Substitutions in a minibinder against a DUF1893 domain-containing protein

The target is a DUF1893 domain-containing protein from Bacillota: MYDLEKAKEILFEKNYSLAIVKNGEVVFVSKERGIKPLLSVVLEKEEAIKGASLADKVIGKAAAMLCIKAGFRSIFADIVSENAVKVLKEYNIKYEYNTKVQYILNRDKSDMCPVEKIAQRHEDTVKLIENVKKFLQI

The starting design is an 85-residue minibinder: SQLERDIREYREKIAKLKRLLARYKRELRELKANPGAGSARAIERVENKIDNVYIKIDGLQYKLNLMEHEGLTAAQLKNVPGDFY

Structure prediction before any mutation:
Amino acid sequence: MYDLEKAKEILFEKNYSLAIVKNGEVVFVSKERGIKPLLSVVLEKEEAIKGASLADKVIGKAAAMLCIKAGFRSIFADIVSENAVKVLKEYNIKYEYNTKVQYILNRDKSDMCPVEKIAQRHEDTVKLIENVKKFLQI
Amino acid sequence: SQLERDIREYREKIAKLKRLLARYKRELRELKANPGAGSARAIERVENKIDNVYIKIDGLQYKLNLMEHEGLTAAQLKNVPGDFY
């Protein structure tokens, strides 16, 4: 319960993009925009984050799928997309958000962001990760 | 202008990739409708081609949006993979 509130506090008061708290301790933070920090921690620190609480400025469908894979206990999103909510509801993960939008848009809001487009095409998390890595060239 | 040429070039490249995508999607449908020995490998290869074409379209479209809305040239964007919020 308080892990999520601590993660939210870190996110907003320290102006991070991502904060992960487990058993009252900060496990990971990042100010880097985009999905790469969450992807890296899910792939590299799976045991350390399993059952943790996550706060993120922006959660689209891809981030939601990664959160399910990682086994987070609860998540908070400042902004969440409709398809991200569908994923979180389907897997019965505990979640909160400030604002729900139809899609995660790019910075100038002219189009859907590329990672959200990738997530729309892939329901399989293994395929999602493969294609996100290809797009990010990692 | 160079910006106008860049925009036209990217629009043309995206259009060509969309036509290629349509051809691969048609090939995939035909493979799934007529299964046989080796169909799983052939389907996987075409699915990977489709994924790769989508990735190219997504990257080009992202840069095209920056050209159209922020006035950046292709040279200014050559190393941009995309920032997603």
């Amino acid at each position: 319960m308080y892990d999520l509130e601590k993660a939210k506090e870190i996110l907003f008061e320290k102006n991070y993009s991502l904060a992960i708290v487990k058993n009252g301790e900060v496990v990971f933070v990042s100010k880097e925009r985009g999905i790469k920090p969450l992807l890296s921690v899910v792939l590299e620190k799976e045991e350390a984050i399993k059952g943790a609480s996550l706060a993120d400025k922006v959660i689209g469908k891809a981030a939601a799928m990664l959160c399910i894979k990682a086994g987070f206990r609860s998540i908070f999103a400042d902004i969440v997309s409709e398809n991200a909510v569908k994923v979180l509801k389907e897997y019965n993960i505990k979640y909160e958000y400030n604002t729900k939008v139809q899609y995660i848009l790019n910075r100038d809001k002219s189009d859907m962001c590329p990672v959200e487009k990738i997530a729309q095409r892939h329901e399989d998390t293994v395929k999602l990760i493969e294609n996100v890595k290809k797009f990010l060239q990692i | 202008s160079q910006l106008e040429r860049d925009i036209r070039e990217y629009r043309e490249k995206i259009a060509k990739l969309k036509r290629l995508l349509a051809r691969y999607k048609r090939e995939l449908r035909e493979l799934k409708a007529n299964p046989g020995a080796g169909s799983a490998r052939a389907i996987e290869r075409v699915e990977n081609k489709i994924d790769n074409v989508y990735i190219k379209i997504d990257g080009l479209q992202y840069k095209l949006n920056l050209m159209e809305h922020e006035g950046l040239t292709a040279a200014q964007l050559k190393n941009v993979p995309g920032d997603f919020y």

All structures and effects of substitutions described here are computed predictions, not measurements.

The first mutant combines D58Q and Q61E in binder helix 2. D58 rests against target K117 and forms a salt bridge with target R121, while Q61 only grazes target D111 and K117. With both applied, predicted binding is greatly reduced. The mutant has no reliable placement on the target. Loss of the charge pairing with R121 is a plausible cause, although neither substitution is tested alone.

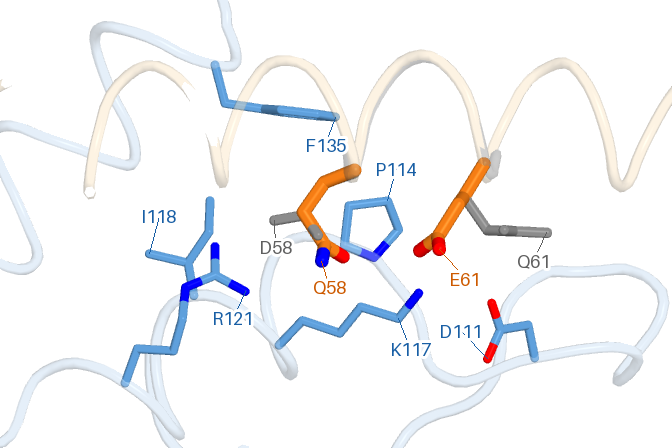
D58Q and Q61E overlaid on the earlier pose, with old side chains gray, new ones orange, and target D111, P114, K117, I118, R121 and F135 blue. These views use one predicted model apiece and draw its polar contacts as dashes; the text follows the consensus of the predictions, so the two can differ.

The next mutant pairs I55Y and Y62H in helix 2, where I55 lies against target N131 and F135, and Y62 against target N106 and P114. Its predicted affinity is far lower than that of the current lead, still the starting design. No dependable complex emerges. Crowding at position 55 or a smaller, more polar ring at 62 could be responsible.

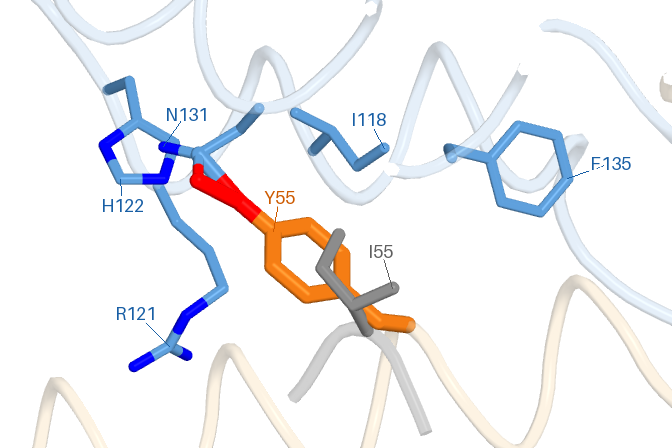
I55Y with target I118, R121, H122, N131 and F135.

N48H replaces a helix 2 asparagine that lightly brushes target K127. Under this substitution, the interface is expected to become much weaker. The binder's position is now uncertain. A bulkier ring may fit poorly beside the lysine, but so slight an original contact does not explain so large a loss.

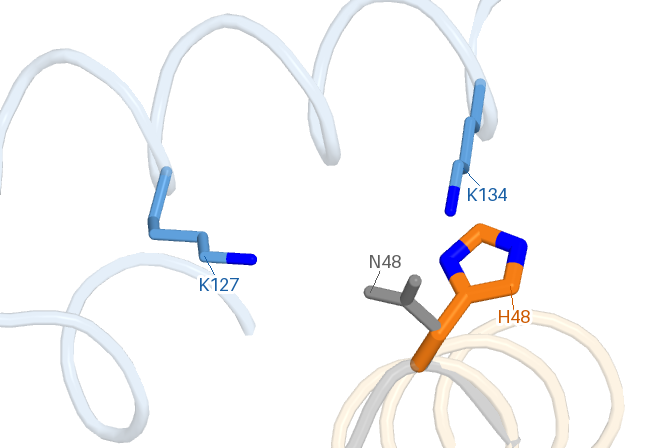
N48H overlaid on the earlier pose, with target K127 and K134.

N52Q lengthens a helix 2 side chain that hydrogen bonds to target K134. On this prediction, it would make binding much weaker. The mutant does not settle into a clear binding arrangement. Glutamine keeps the amide and adds only a methylene group, which suggests that side-chain length matters here.

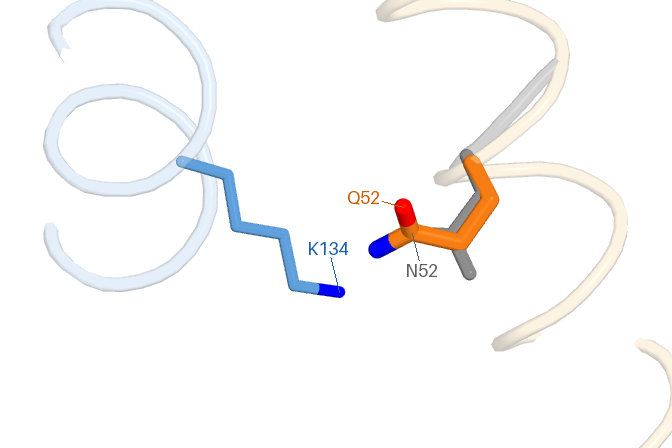
N52Q overlaid on the earlier pose, with target K134.

Y85F removes the hydroxyl from the binder's C-terminal loop residue, which sits against target G34 and V58. In the model, this mutant seems to bind about as strongly as the current lead, and it is not kept. F85 leaves those partners and only skims target R33 and R107, so the original packing probably contributes little in this design.

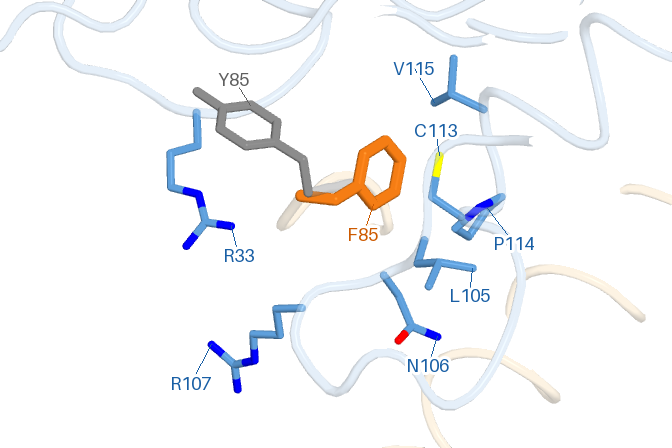
Y85F with target R33, L105, N106, R107, C113, P114 and V115.

Y62F and H69R alter helix 2, where Y62 contacts target N106 and P114, and H69 contacts target S110. With these applied, binding is predicted to fall sharply. No trustworthy pose is available to inspect. The missing tyrosine hydroxyl or the long, charged arginine could account for the result.

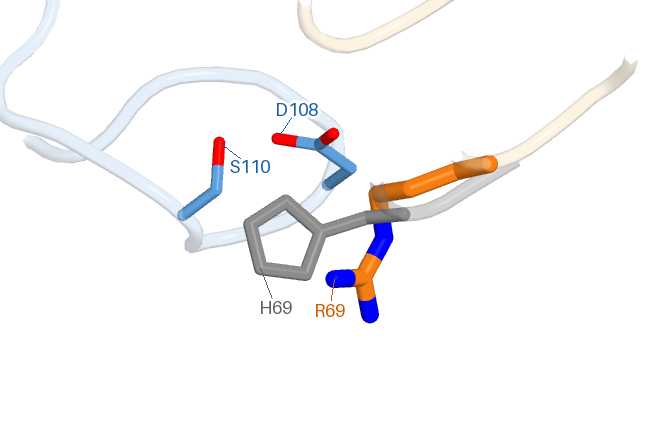
H69R with target D108 and S110.

I55H and Y62L replace the binder isoleucine lying against target N131 and F135 and the tyrosine lying against target N106 and P114. Computed affinity is lower than for the current lead. Of these partners, H55 retains only F135 and L62 only P114. Binder D51 gains a hydrogen bond to target H122, but binder N52 loses its bond to target K134, and binder D58 parts from target K117. Thinner packing at either substituted site may loosen the helix.

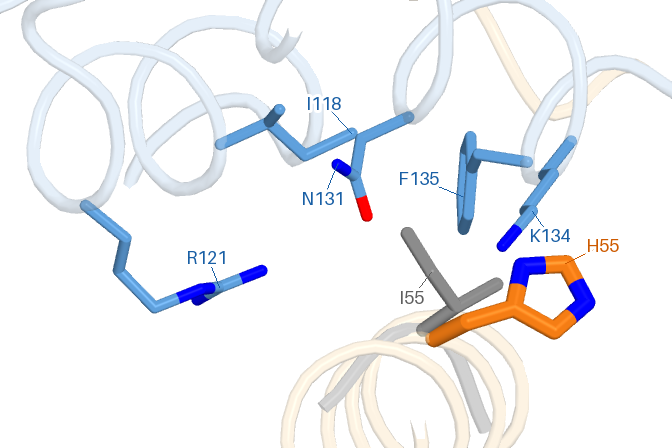
I55H with target I118, R121, N131, K134 and F135.

N52D places a negative charge on the helix 2 residue that hydrogen bonds to target K134. Under this substitution, the modelled interface becomes much stronger, and the mutant becomes the current lead. D52 forms a salt bridge with K134. The terminal loop also engages: binder D83 gains a salt bridge with target R33, and binder F84 a backbone-to-backbone hydrogen bond with target I35. Unlike glutamine, aspartate keeps the length of asparagine, so it probably adds attraction without disturbing the fit. The distant gains suggest that the whole binder is better seated.

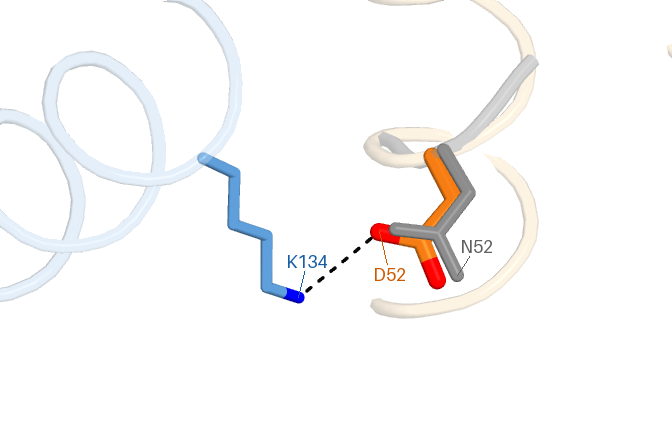
N52D with target K134.

F84M changes a terminal loop residue that, besides its backbone bond to target I35, nestles among target C113, P114, V115, F135 and L136. On this prediction, it would make binding weaker than in the current lead. M84 holds no stable contact, binder D83 loses its packing and salt bridge with target R33, and binder Y85 leaves target V58. A rigid aromatic ring probably anchors the loop in this hydrophobic patch better than flexible methionine does.

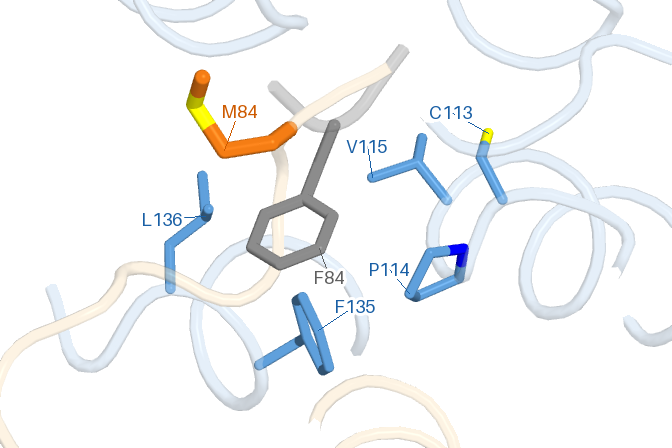
F84M with target C113, P114, V115, F135 and L136.

I55M replaces the helix 2 isoleucine that now touches target N131, K134 and F135. The mutant is predicted to bind far less strongly than the current lead. M55 keeps these partners and also reaches target I118, while binder N65 loses a hydrogen bond to target D111. The longer side chain may shift the helix, although the local contacts alone do not explain the drop.

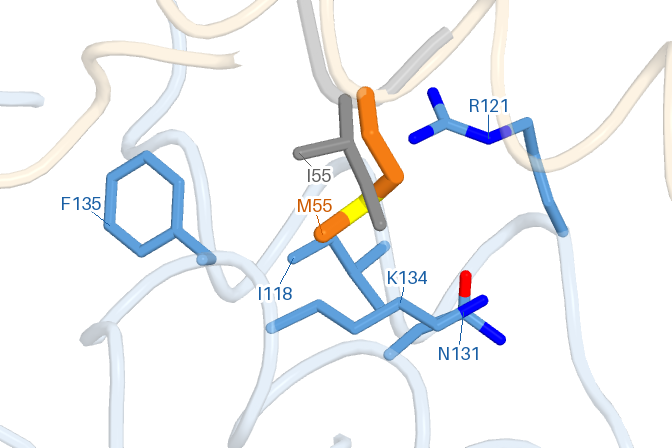
I55M with target I118, R121, N131, K134 and F135.

G59K and Y85H are made together. G59, in helix 2, scarcely reaches target F135, while the terminal Y85 hydrogen bonds to target R33 and lies against target G34, V58 and I104. With both applied, predicted binding is enhanced, and this mutant, which retains N52D, becomes the current lead. K59 leans on F135, and binder D58 trades its packing with target K117 for F135. H85 keeps the tyrosine's packing partners but not its hydrogen bond. Lysine may help by covering F135 with its aliphatic stem and by favoring a helix more than glycine does, but its share cannot be separated from that of H85.

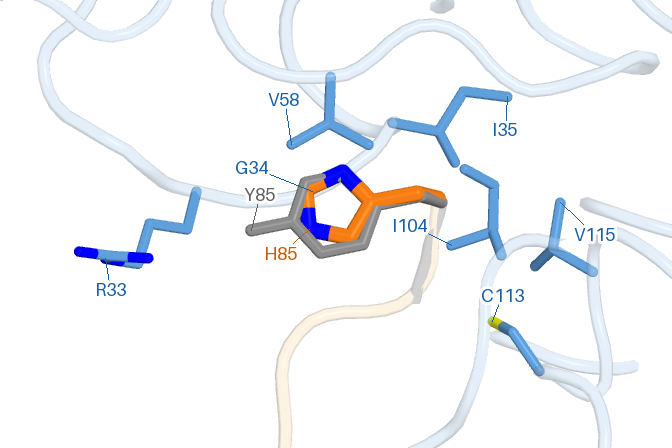
Y85H with target R33, G34, I35, V58, I104, C113 and V115.

N48D adds a charge to the helix 2 residue that now hydrogen bonds to target K127. Predicted affinity is similar to that of the current lead, which stays in place. D48 forms a salt bridge with K127. The added attraction may be offset by the cost of drawing water away from the charges.

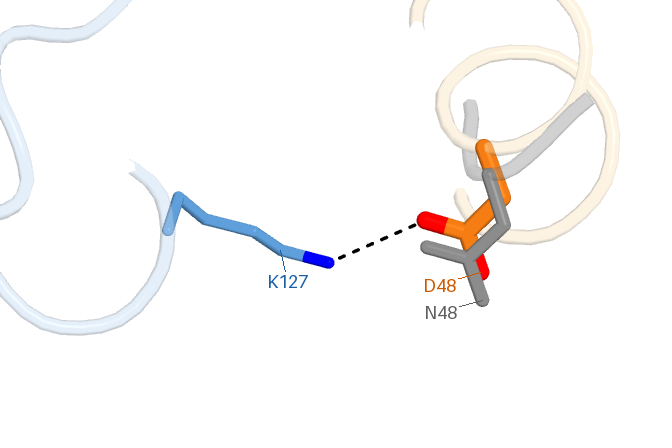
N48D with target K127.

E70N removes a helix 2 carboxylate that forms a salt bridge with target R107 but also presses against the like-charged target D108. Under this substitution, the interface is expected to become neither stronger nor weaker, and the current lead stands. N70 makes only glancing contact with D108. An attraction and a repulsion disappear together, and the effects plausibly cancel.

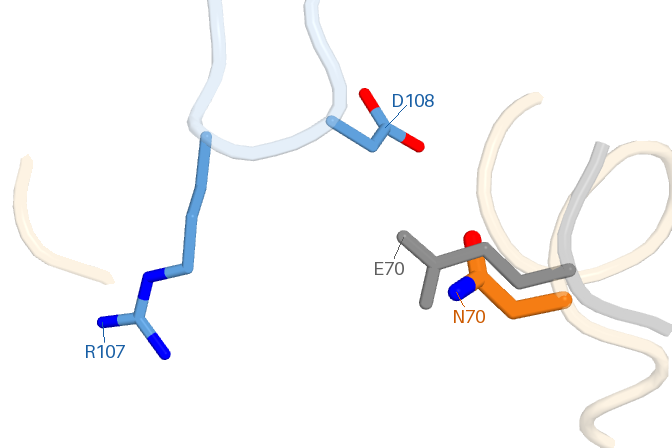
E70N with target R107 and D108.

L66M is combined with F84H. L66, in helix 2, lightly touches target R107 and D108, while F84 bonds to the backbone of target I35 and occupies the hydrophobic patch. On this prediction, the pair would make binding weaker. M66 just brushes R107. H84 keeps the backbone bond but packs only against target L136, and binder Y62 loses contact with target N106. A smaller, polar ring probably suits the patch poorly, though L66M may also contribute.

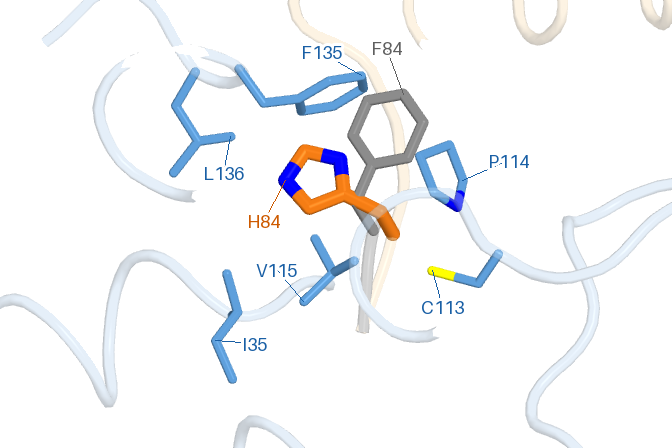
F84H with target I35, C113, P114, V115, F135 and L136.

Y54F and N65H both fall in helix 2, where Y54 lies against target R121 and N65 hydrogen bonds to target D111. In the model, this mutant seems to bind far less strongly than the current lead. F54 still meets R121, whereas H65 exchanges D111 for hydrogen bonds to target D108 and S110 and rests on the latter. Loss of the D111 bond or of the tyrosine hydroxyl may outweigh these new contacts.

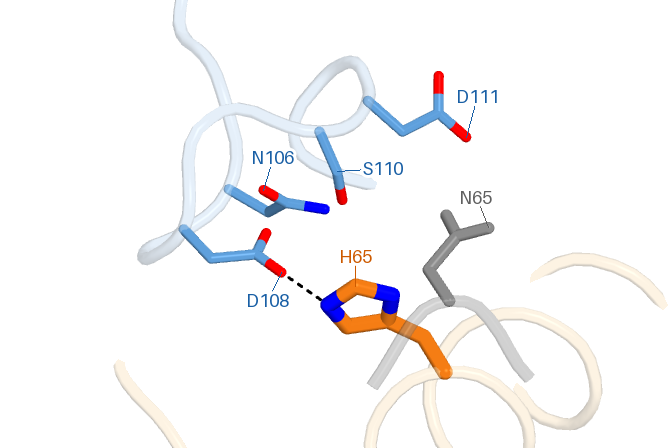
N65H with target N106, D108, S110 and D111.

Y54W enlarges the binder ring that lies against target R121. With it applied, predicted binding is maintained, and the current lead is unchanged. W54 also packs against R121, suggesting that an aromatic face matters more than the hydroxyl. This points toward N65H as the cause of the preceding loss, without establishing it.

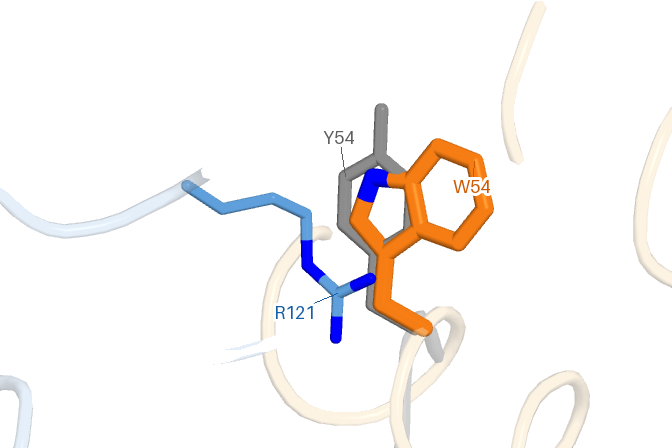
Y54W with target R121.

N65Y and D83F replace the helix 2 asparagine that hydrogen bonds to target D111 and the loop aspartate that packs and forms a salt bridge with target R33. Computed affinity is far lower than for the current lead. The binder can no longer be placed with confidence. Each substitution puts a bulky ring where a short polar side chain had a specific partner, so either could be damaging.

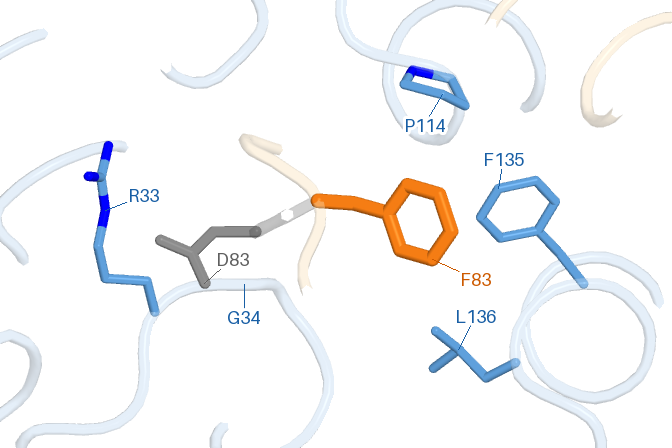
D83F with target R33, G34, P114, F135 and L136.

H69I replaces the helix 2 histidine that rests on target S110. Under this substitution, the modelled interface becomes neither stronger nor weaker, and the mutant is not carried forward. I69 still touches S110, so this contact apparently does not require histidine. Binder E70 loses its salt bridge with target R107, which again appears dispensable.

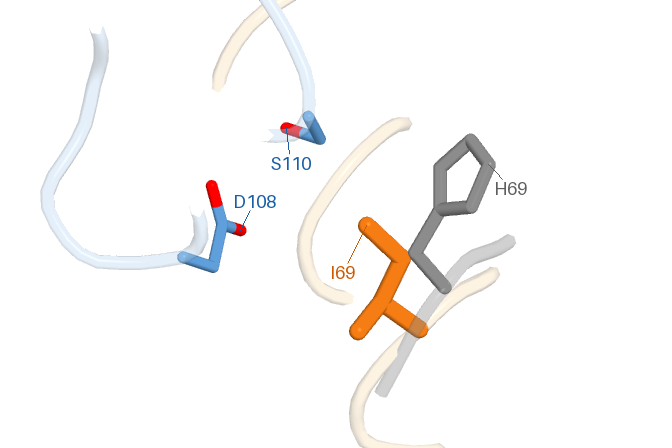
H69I with target D108 and S110.

F84M is next made in the lead carrying K59 and H85, where F84 still bonds to the backbone of target I35 and contacts target C113, P114, V115, F135 and L136. On this prediction, it would make binding much weaker. M84 only grazes target R33, G34, I35 and R107. Binder D83 loses its packing and salt bridge with R33, and binder H85 leaves target I104. As before, the neighboring loop contacts seem to depend on the phenyl ring.

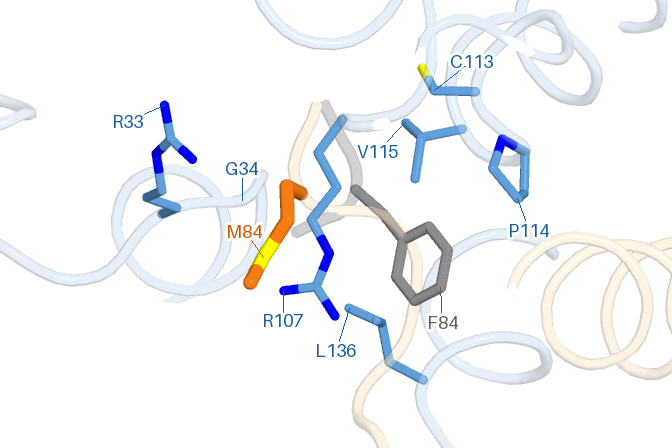
F84M with target R33, G34, R107, C113, P114, V115 and L136.

The best design overall carries N52D, G59K and Y85H, has a confidently modelled interface, and is predicted to bind far better than the starting design: SQLERDIREYREKIAKLKRLLARYKRELRELKANPGAGSARAIERVENKIDDVYIKIDKLQYKLNLMEHEGLTAAQLKNVPGDFH

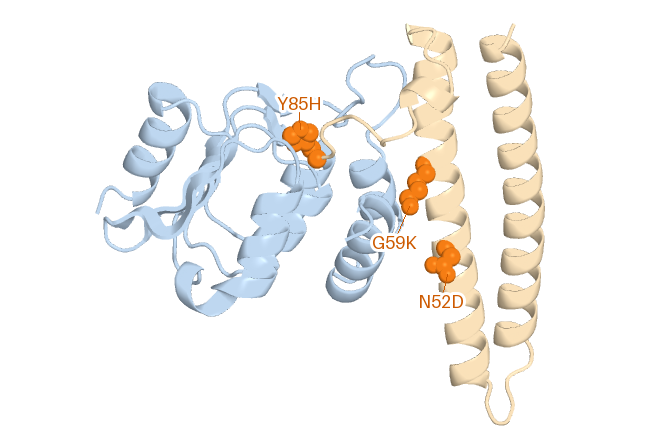
The whole final complex, with the target pale blue, the binder pale orange and side chains that differ from the start as orange spheres.

For this target, the predictions favor a binder that engages through both helix 2 and the terminal loop. The clearest preferences are a short acidic residue at binder position 52, facing target K134, isoleucine at 55, against target N131 and F135, and phenylalanine at 84, in the target's hydrophobic patch around P114, V115, F135 and L136. Binder K59 and H85 are favored as a pair. Evidence from combined substitutions also supports, less directly, keeping binder D58 and D83 opposite target R121 and R33, binder Y62 against target N106 and P114, and binder N65 bonded to target D111.

The predictions tolerate binder D48, W54, I69 or N70 without gain, as they do F85 in the starting design. They disfavor histidine at 48, the longer glutamine at 52, and methionine at 55 or 84, and probably a polar ring at 84 or bulky rings at 65. An added contact or salt bridge does not by itself improve predicted binding, and side chains whose size and shape preserve the rest of the interface tend to fare best.